The target is a C2H2-type domain-containing protein from Bacillaceae, or possibly one domain of it.

Target sequence: MPFKLNRKKQTLEATHVQCPSCENISAVEKWNNIVKHTYGDSAPDVRQAAINRKNSFPFQCPSCYKGYSAHVLIFHQSEARRQKLSSSSKPSELS

Starting nanobody, numbered sequentially along the chain: EVQLAESGGGLVEPGGSLRLSCAASGRTSLILAMGWGRQAPGKQRELVATIFDDGTIKYVDSVKGRFTISRDNAKNTVYLQMNSLKPEDTAVYYCNAWVRLGRHVFEMSWGQGTQVTVSS

Predicted starting complex, target first:
Amino acid sequence: MPFKLNRKKQTLEATHVQCPSCENISAVEKWNNIVKHTYGDSAPDVRQAAINRKNSFPFQCPSCYKGYSAHVLIFHQSEARRQKLSSSSKPSELS
Amino acid sequence: EVQLAESGGGLVEPGGSLRLSCAASGRTSLILAMGWGRQAPGKQRELVATIFDDGTIKYVDSVKGRFTISRDNAKNTVYLQMNSLKPEDTAVYYCNAWVRLGRHVFEMSWGQGTQVTVSS
């Protein structure tokens, strides 16, 4: 319960998203803008979608153009954390 | 492997209507959603309309109220009814599909495109 709330807060406060396949790191706004241009103002926010593991809405990577359920994306909060994630077990690649 | 074949493009006057069709073949059970995108000369491709396998329909704001997407499940075919056409709708229209590669991973597949020209 406490750990779930802390991870939820970290995801909702993220500034950047990393694609689990091509490893591209882009601003949250870039991921959200693709969905907004595609589906209009009712489009879901990628951070809000990510806290629901049952949400399968396909968010598109701005670099490799593959789609992902948001909860399998890797979220980063700052440039320092974004630069160095090699020691951390973040949500893994999907097959 | 999913193949998409579009038809129904053409030349039409402003205010006119066209109906586009797209037939899907191959491993169609992997399709999560089908829809339409368009690319006007000198512009980036944009998605226009999407129908998901659960029946949810989404449109880009610029076509709401004028375009209607529908699906014939028996034929694995989607249609785009385009009414009240404007010169700004001139583009190559591409059928597309979100195709499941894995449980949480998808790939967008595209057809070859059909030209729609709205001109006096």

Every structure and binding effect described here is predicted by computation, and none has been measured.

## Mutant 1: position 102

What happens with threonine in place of the binder's Gly102, a CDR3 residue with no steady hold on the target?

Result: Affinity is expected to improve, and this mutant becomes the baseline. Thr102 makes no lasting contact either, so the contacts don't explain the gain.

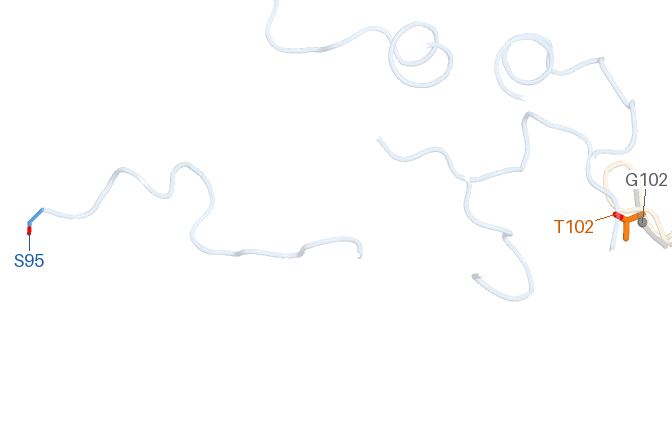
Threonine (orange) in place of Gly102 (gray), with the target's Ser95 (blue). Each close-up shows one of several predicted models, with close polar atoms joined by dashes; the text counts only contacts that most of the models share.

## Mutant 2: position 105

The binder's Val105, in CDR3, rests against the target's Tyr68. What does proline do here?

Result: A large predicted loss, with no reliable bound arrangement. Proline restricts the backbone and may distort the stretch of CDR3 that pairs with the target.

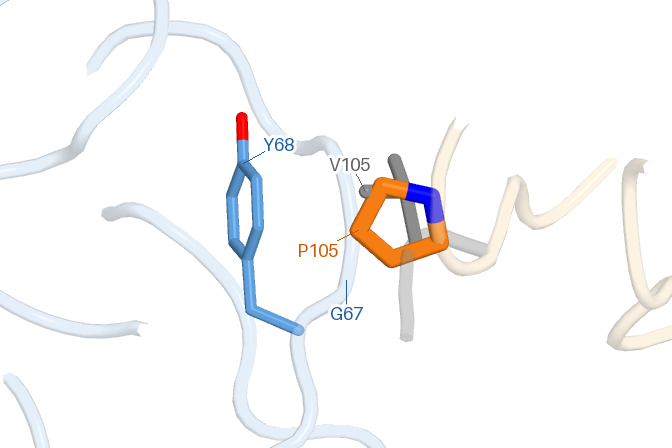
Proline in place of Val105, laid onto the baseline pose, with the target's Gly67 and Tyr68.

## Mutant 3: position 106

Phe106 in CDR3 touches the target's Ser56, Pro58, Gly67 and Tyr68, and forms a backbone hydrogen bond with Gly67. How does methionine compare?

Result: It is expected to reduce affinity sharply. Most contacts survive, but the one with Ser56 goes, as does a hydrogen bond from the binder's His104 to the target's Ser69. A flexible chain probably fills this site less well than a flat ring.

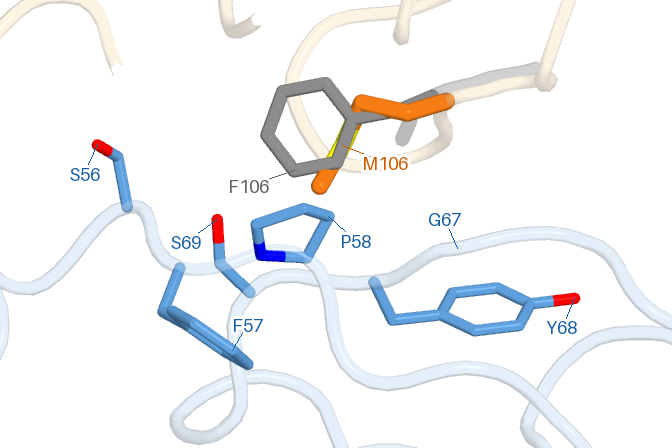
Methionine in place of Phe106, with target residues including Ser56, Pro58 and Tyr68.

## Mutant 4: position 58

The binder's Lys58, in CDR2, lies against the target's Tyr39 and hydrogen-bonds to Ser42. What about phenylalanine?

Result: A predicted gain, which joins Thr102 in the baseline. The hydrogen bonds disappear, but the ring meets the target's Tyr39, Ser42, Pro44 and Phe57. Covering this largely nonpolar patch seems to be worth more.

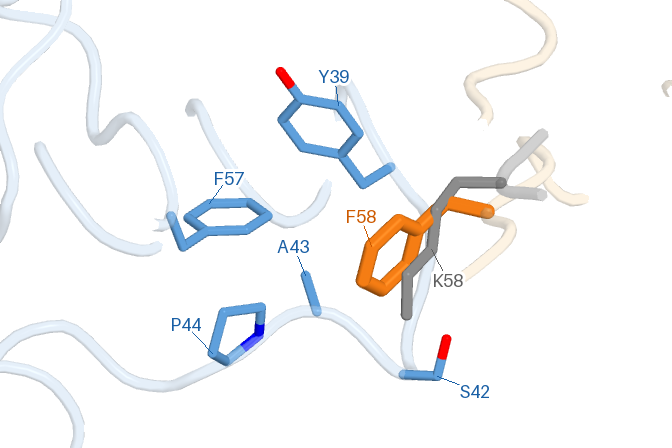
Phenylalanine in place of Lys58, with target residues including Tyr39, Ser42 and Phe57.

## Mutant 5: position 52

Phe52 in CDR2 sits against the target's Phe57 and Pro58. What follows with histidine in its place?

Result: Predicted affinity falls steeply, and the model cannot place the binder with confidence. A smaller, more polar ring is probably a poor partner for these hydrophobic residues.

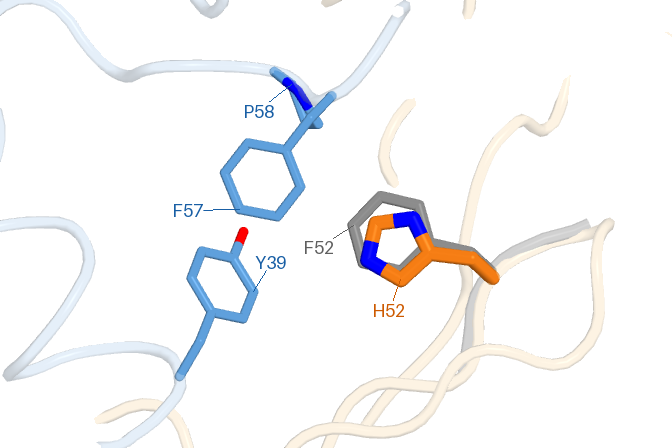
Histidine in place of Phe52, laid onto the baseline pose, with the target's Tyr39, Phe57 and Pro58.

## Mutant 6: position 32

How does the binder respond to glutamine in place of Leu32, a CDR1 residue touching the target's Pro58?

Result: The predicted loss is large. Gln32 hydrogen-bonds to the target's Ser56 but leaves Pro58, and the binder's Phe106 loses touch with the target's Tyr68. The new bond apparently cannot make up for the packing.

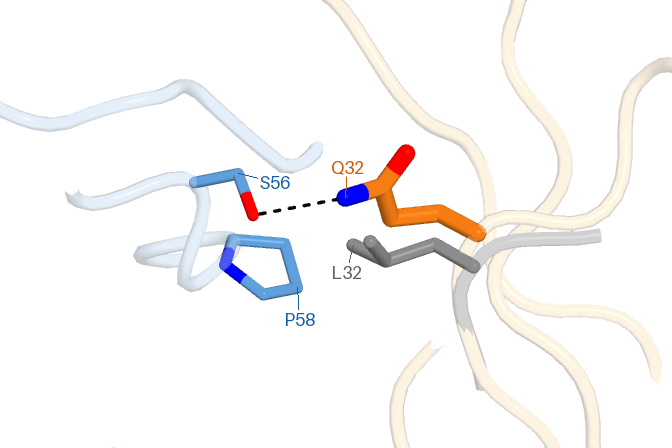
Glutamine in place of Leu32, with the target's Ser56 and Pro58.

## Mutant 7: positions 58 and 106

The binder's Phe58 covers the target's Tyr39 patch, while Phe106 meets the target's Pro58, Gly67 and Tyr68. What if glycine replaces Phe58 and aspartate replaces Phe106?

Result: Together they are expected to reduce affinity greatly, and no dependable pose emerges. Removing two packed rings is the likely cause, though their shares cannot be separated.

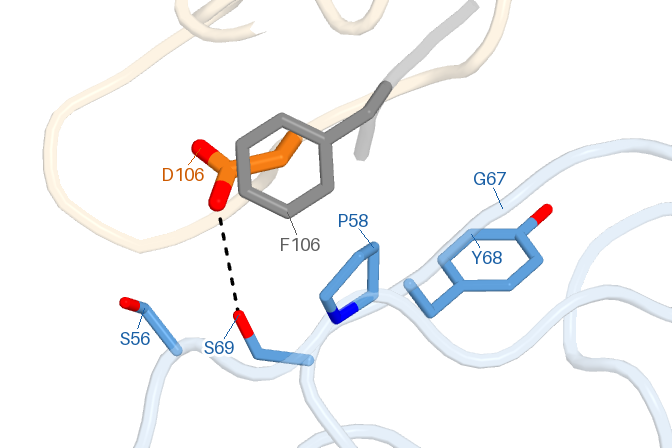
Aspartate in place of Phe106, with target residues including Pro58, Gly67 and Tyr68.

## Mutant 8: position 58

What does arginine do in place of the binder's Phe58, which touches the target's Tyr39, Ser42, Pro44 and Phe57?

Result: It brings a large predicted loss. Arg58 retains only Tyr39, seemingly offering neither the ring's coverage nor the original lysine's bonds to Ser42.

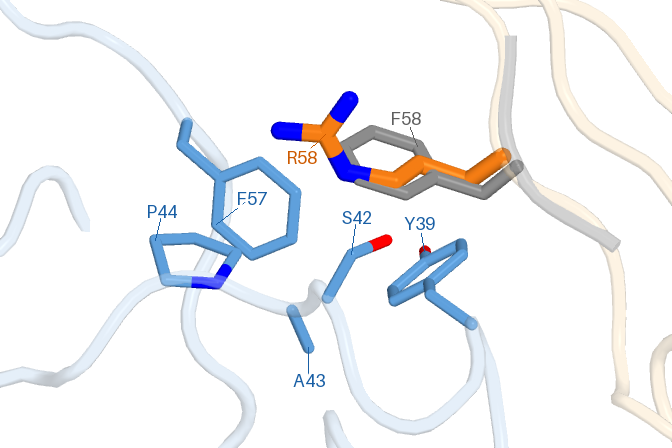
Arginine in place of Phe58, with target residues including Tyr39, Ser42 and Phe57.

## Mutant 9: positions 101 and 106

In CDR3, Leu101 leans on the target's Lys66, and Phe106 on Pro58, Gly67 and Tyr68. How do alanine at 101 and leucine at 106 fare together?

Result: Affinity is expected to drop substantially. Leu106 keeps its partners, but Ala101 lets go of Lys66. The binder's Leu47 gains the target's Tyr39, while its Leu32, Trp98 and His104 lose interactions with the target's Pro58, Lys66 and Ser69, respectively. The smaller side chains may loosen the wider fit.

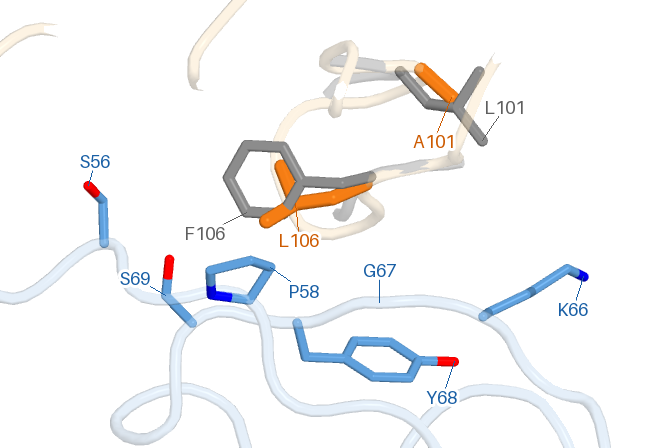
Alanine in place of Leu101 and leucine in place of Phe106, with target residues including Pro58, Lys66 and Tyr68.

## Mutant 10: position 58

And glutamate in place of the binder's Phe58, the ring against the target's Tyr39 and Phe57?

Result: A heavy predicted loss, with the binding mode left uncertain. A negative charge probably suits this nonpolar patch poorly, especially with the target's Asp41 in the adjoining loop.

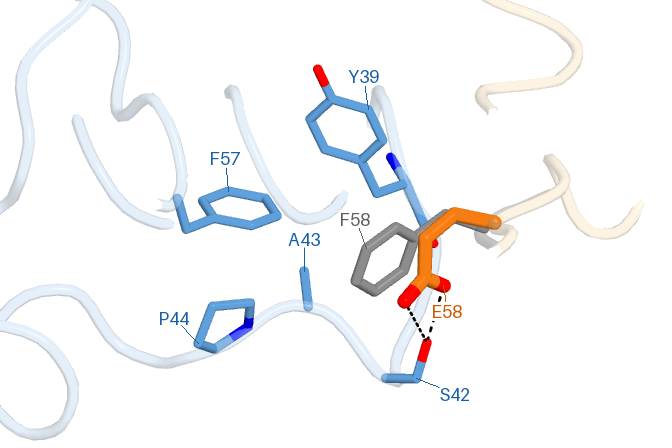
Glutamate in place of Phe58, with target residues including Tyr39, Ser42 and Phe57.

## Mutant 11: position 106

What changes with tyrosine in place of the binder's Phe106, which meets the target's Pro58, Gly67 and Tyr68?

Result: Predicted affinity is about the same, and the baseline keeps phenylalanine. Tyr106 preserves the contacts and adds hydrogen bonds to the target's Ser56 backbone and Ser69. These may merely repay the cost of taking a hydroxyl out of water.

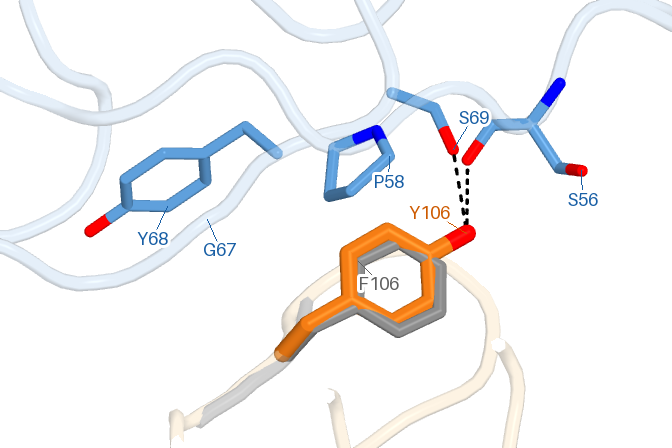
Tyrosine in place of Phe106, with target residues including Ser56, Pro58 and Ser69.

## Mutant 12: positions 32 and 104

The binder's Leu32 touches the target's Pro58. His104, in CDR3, hydrogen-bonds to the target's Ser69 and rests on His71 and Val72. What about histidine at 32 with aspartate at 104?

Result: The pair is expected to enhance affinity, and both enter the baseline. His32 bonds to the target's Ser56 backbone and, unlike glutamine, stays against Pro58. Asp104 keeps the Ser69 bonds and Val72 contact, and adds a hydrogen bond to His71. Either or both could be responsible.

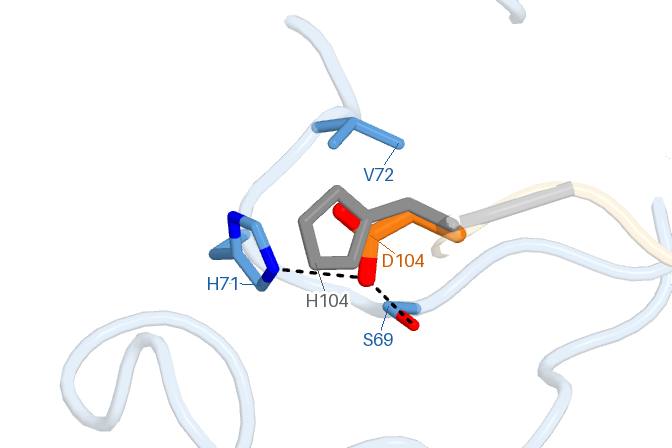
Aspartate in place of His104, with the target's Ser69, His71 and Val72.

## Mutant 13: position 58

The binder's Phe58 now touches the target's Tyr39, Ser42, Ala43 and Phe57. How does tryptophan compare?

Result: It is expected to reduce affinity. Trp58 reaches the target's Ser42, Pro44 and Phe57 but not Tyr39. The binder's Thr50 and Phe52 also lose that tyrosine, and Trp98 loses the target's Lys66. The bulkier ring may push its neighbors out of position.

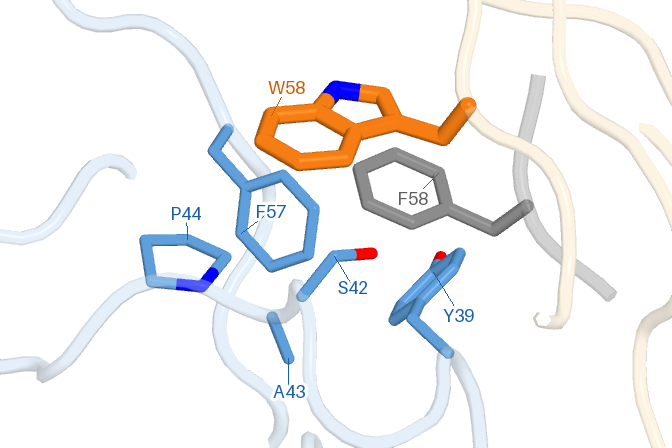
Tryptophan in place of Phe58, with target residues including Tyr39, Pro44 and Phe57.

## Mutant 14: positions 104 and 105

The binder's Asp104 bonds to the target's Ser69 and His71, and Val105 touches Tyr68. What if both become proline?

Result: A large predicted loss, without a trustworthy pose. Proline at 105 did as much alone. At 104 it also removes the side chain's hydrogen bonding and may upset the backbone pairing with Ser69.

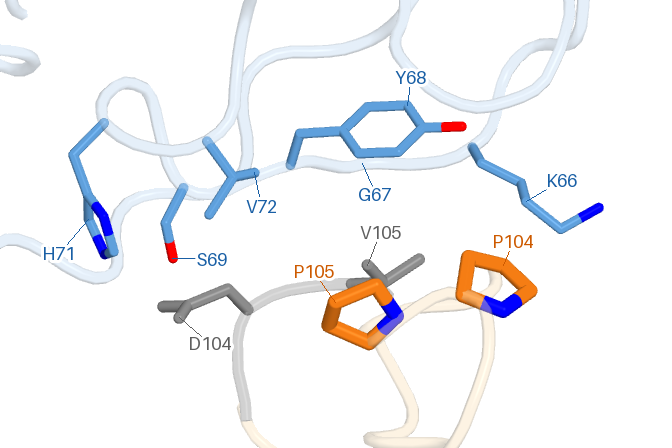
Prolines in place of Asp104 and Val105, laid onto the baseline pose, with target residues including Tyr68, Ser69 and His71.

## Mutant 15: position 101

What happens with arginine in place of the binder's Leu101, which rests on the target's Lys66?

Result: Little change is predicted, so leucine stays. Arg101 finds no steady partner, but the binder's Glu107 forms a salt bridge with Lys66, perhaps offsetting the lost contact.

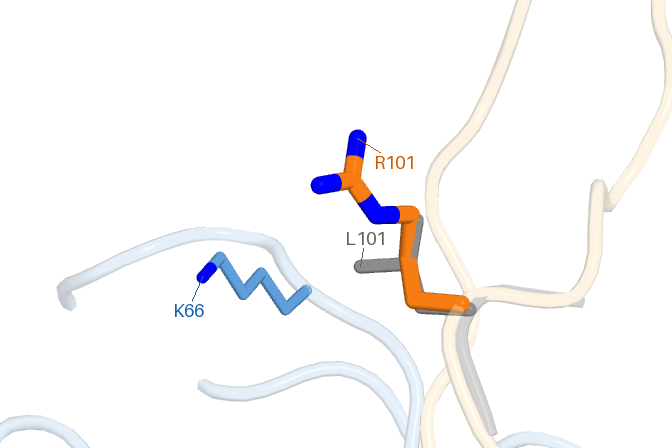
Arginine in place of Leu101, with the target's Lys66.

## Mutant 16: positions 52 and 108

The binder's Phe52 meets the target's Tyr39, Phe57 and Pro58, while Met108 in CDR3 makes no steady contact. How do tyrosine at 52 and isoleucine at 108 fare?

Result: Expected affinity falls sharply, and the binder's placement becomes uncertain. The hydroxyl may crowd a hydrophobic site, but an effect of Ile108 on the loop cannot be excluded.

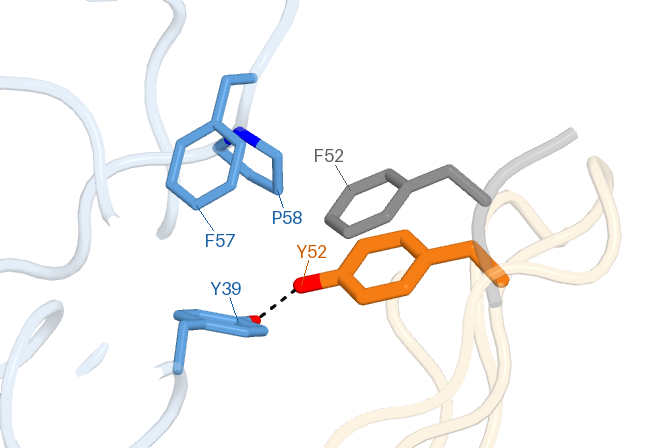
Tyrosine in place of Phe52, with the target's Tyr39, Phe57 and Pro58.

## Mutant 17: position 106

What does leucine alone do in place of the binder's Phe106, against the target's Pro58, Gly67 and Tyr68?

Result: It is expected to reduce affinity greatly. Leu106 keeps the backbone bond to Gly67 but packs only against Pro58, which the binder's His32 no longer touches. As with methionine, hydrophobicity without a ring seems insufficient.

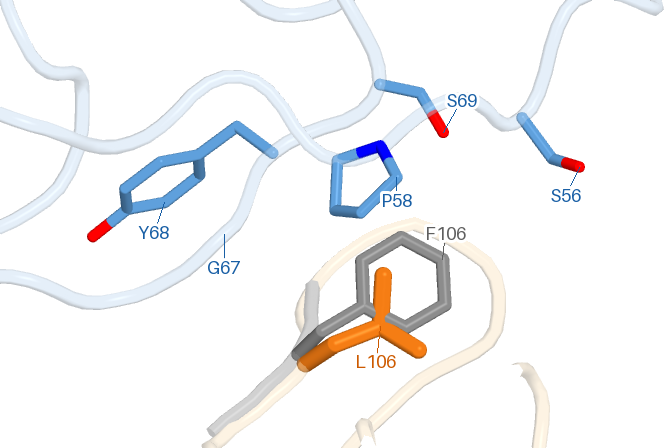
Leucine in place of Phe106, with target residues including Pro58, Gly67 and Tyr68.

## What this target wants

The best design is mutant 12, carrying His32, Phe58, Thr102 and Asp104. It has a confidently modelled interface and a large predicted gain over the start.

Final sequence: EVQLAESGGGLVEPGGSLRLSCAASGRTSLIHAMGWGRQAPGKQRELVATIFDDGTIFYVDSVKGRFTISRDNAKNTVYLQMNSLKPEDTAVYYCNAWVRLTRDVFEMSWGQGTQVTVSS

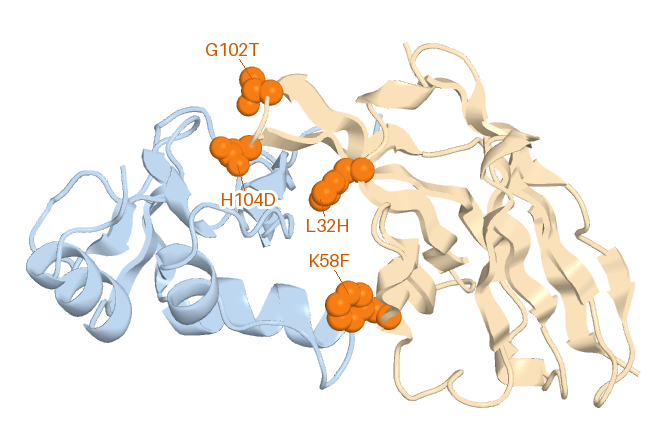
The final complex, with the target pale blue, the binder pale orange and the substituted side chains as orange spheres.

The predictions favor aromatic rings against the target's Tyr39, Phe57, Pro58 and Tyr68: phenylalanine at binder positions 52 and 58, and phenylalanine or tyrosine at 106. The binder's Trp98, never varied, bonds to the target's Tyr39 and reaches across Pro58, Gln60, Lys66 and Gly67.

They also favor a CDR3 whose backbone at 104 and 106 pairs with the target's Ser69 and Gly67, with valine between. Histidine at 32 and aspartate at 104 add hydrogen bonds, though they are supported only as a pair. Threonine is preferred to glycine at 102, and 101 accepts leucine or arginine.

The predictions argue against proline at 105, methionine or leucine at 106, histidine at 52, glutamine at 32, and charged side chains or tryptophan at 58. New hydrogen bonds appear to be a poor trade when they cost packing against the target's Pro58.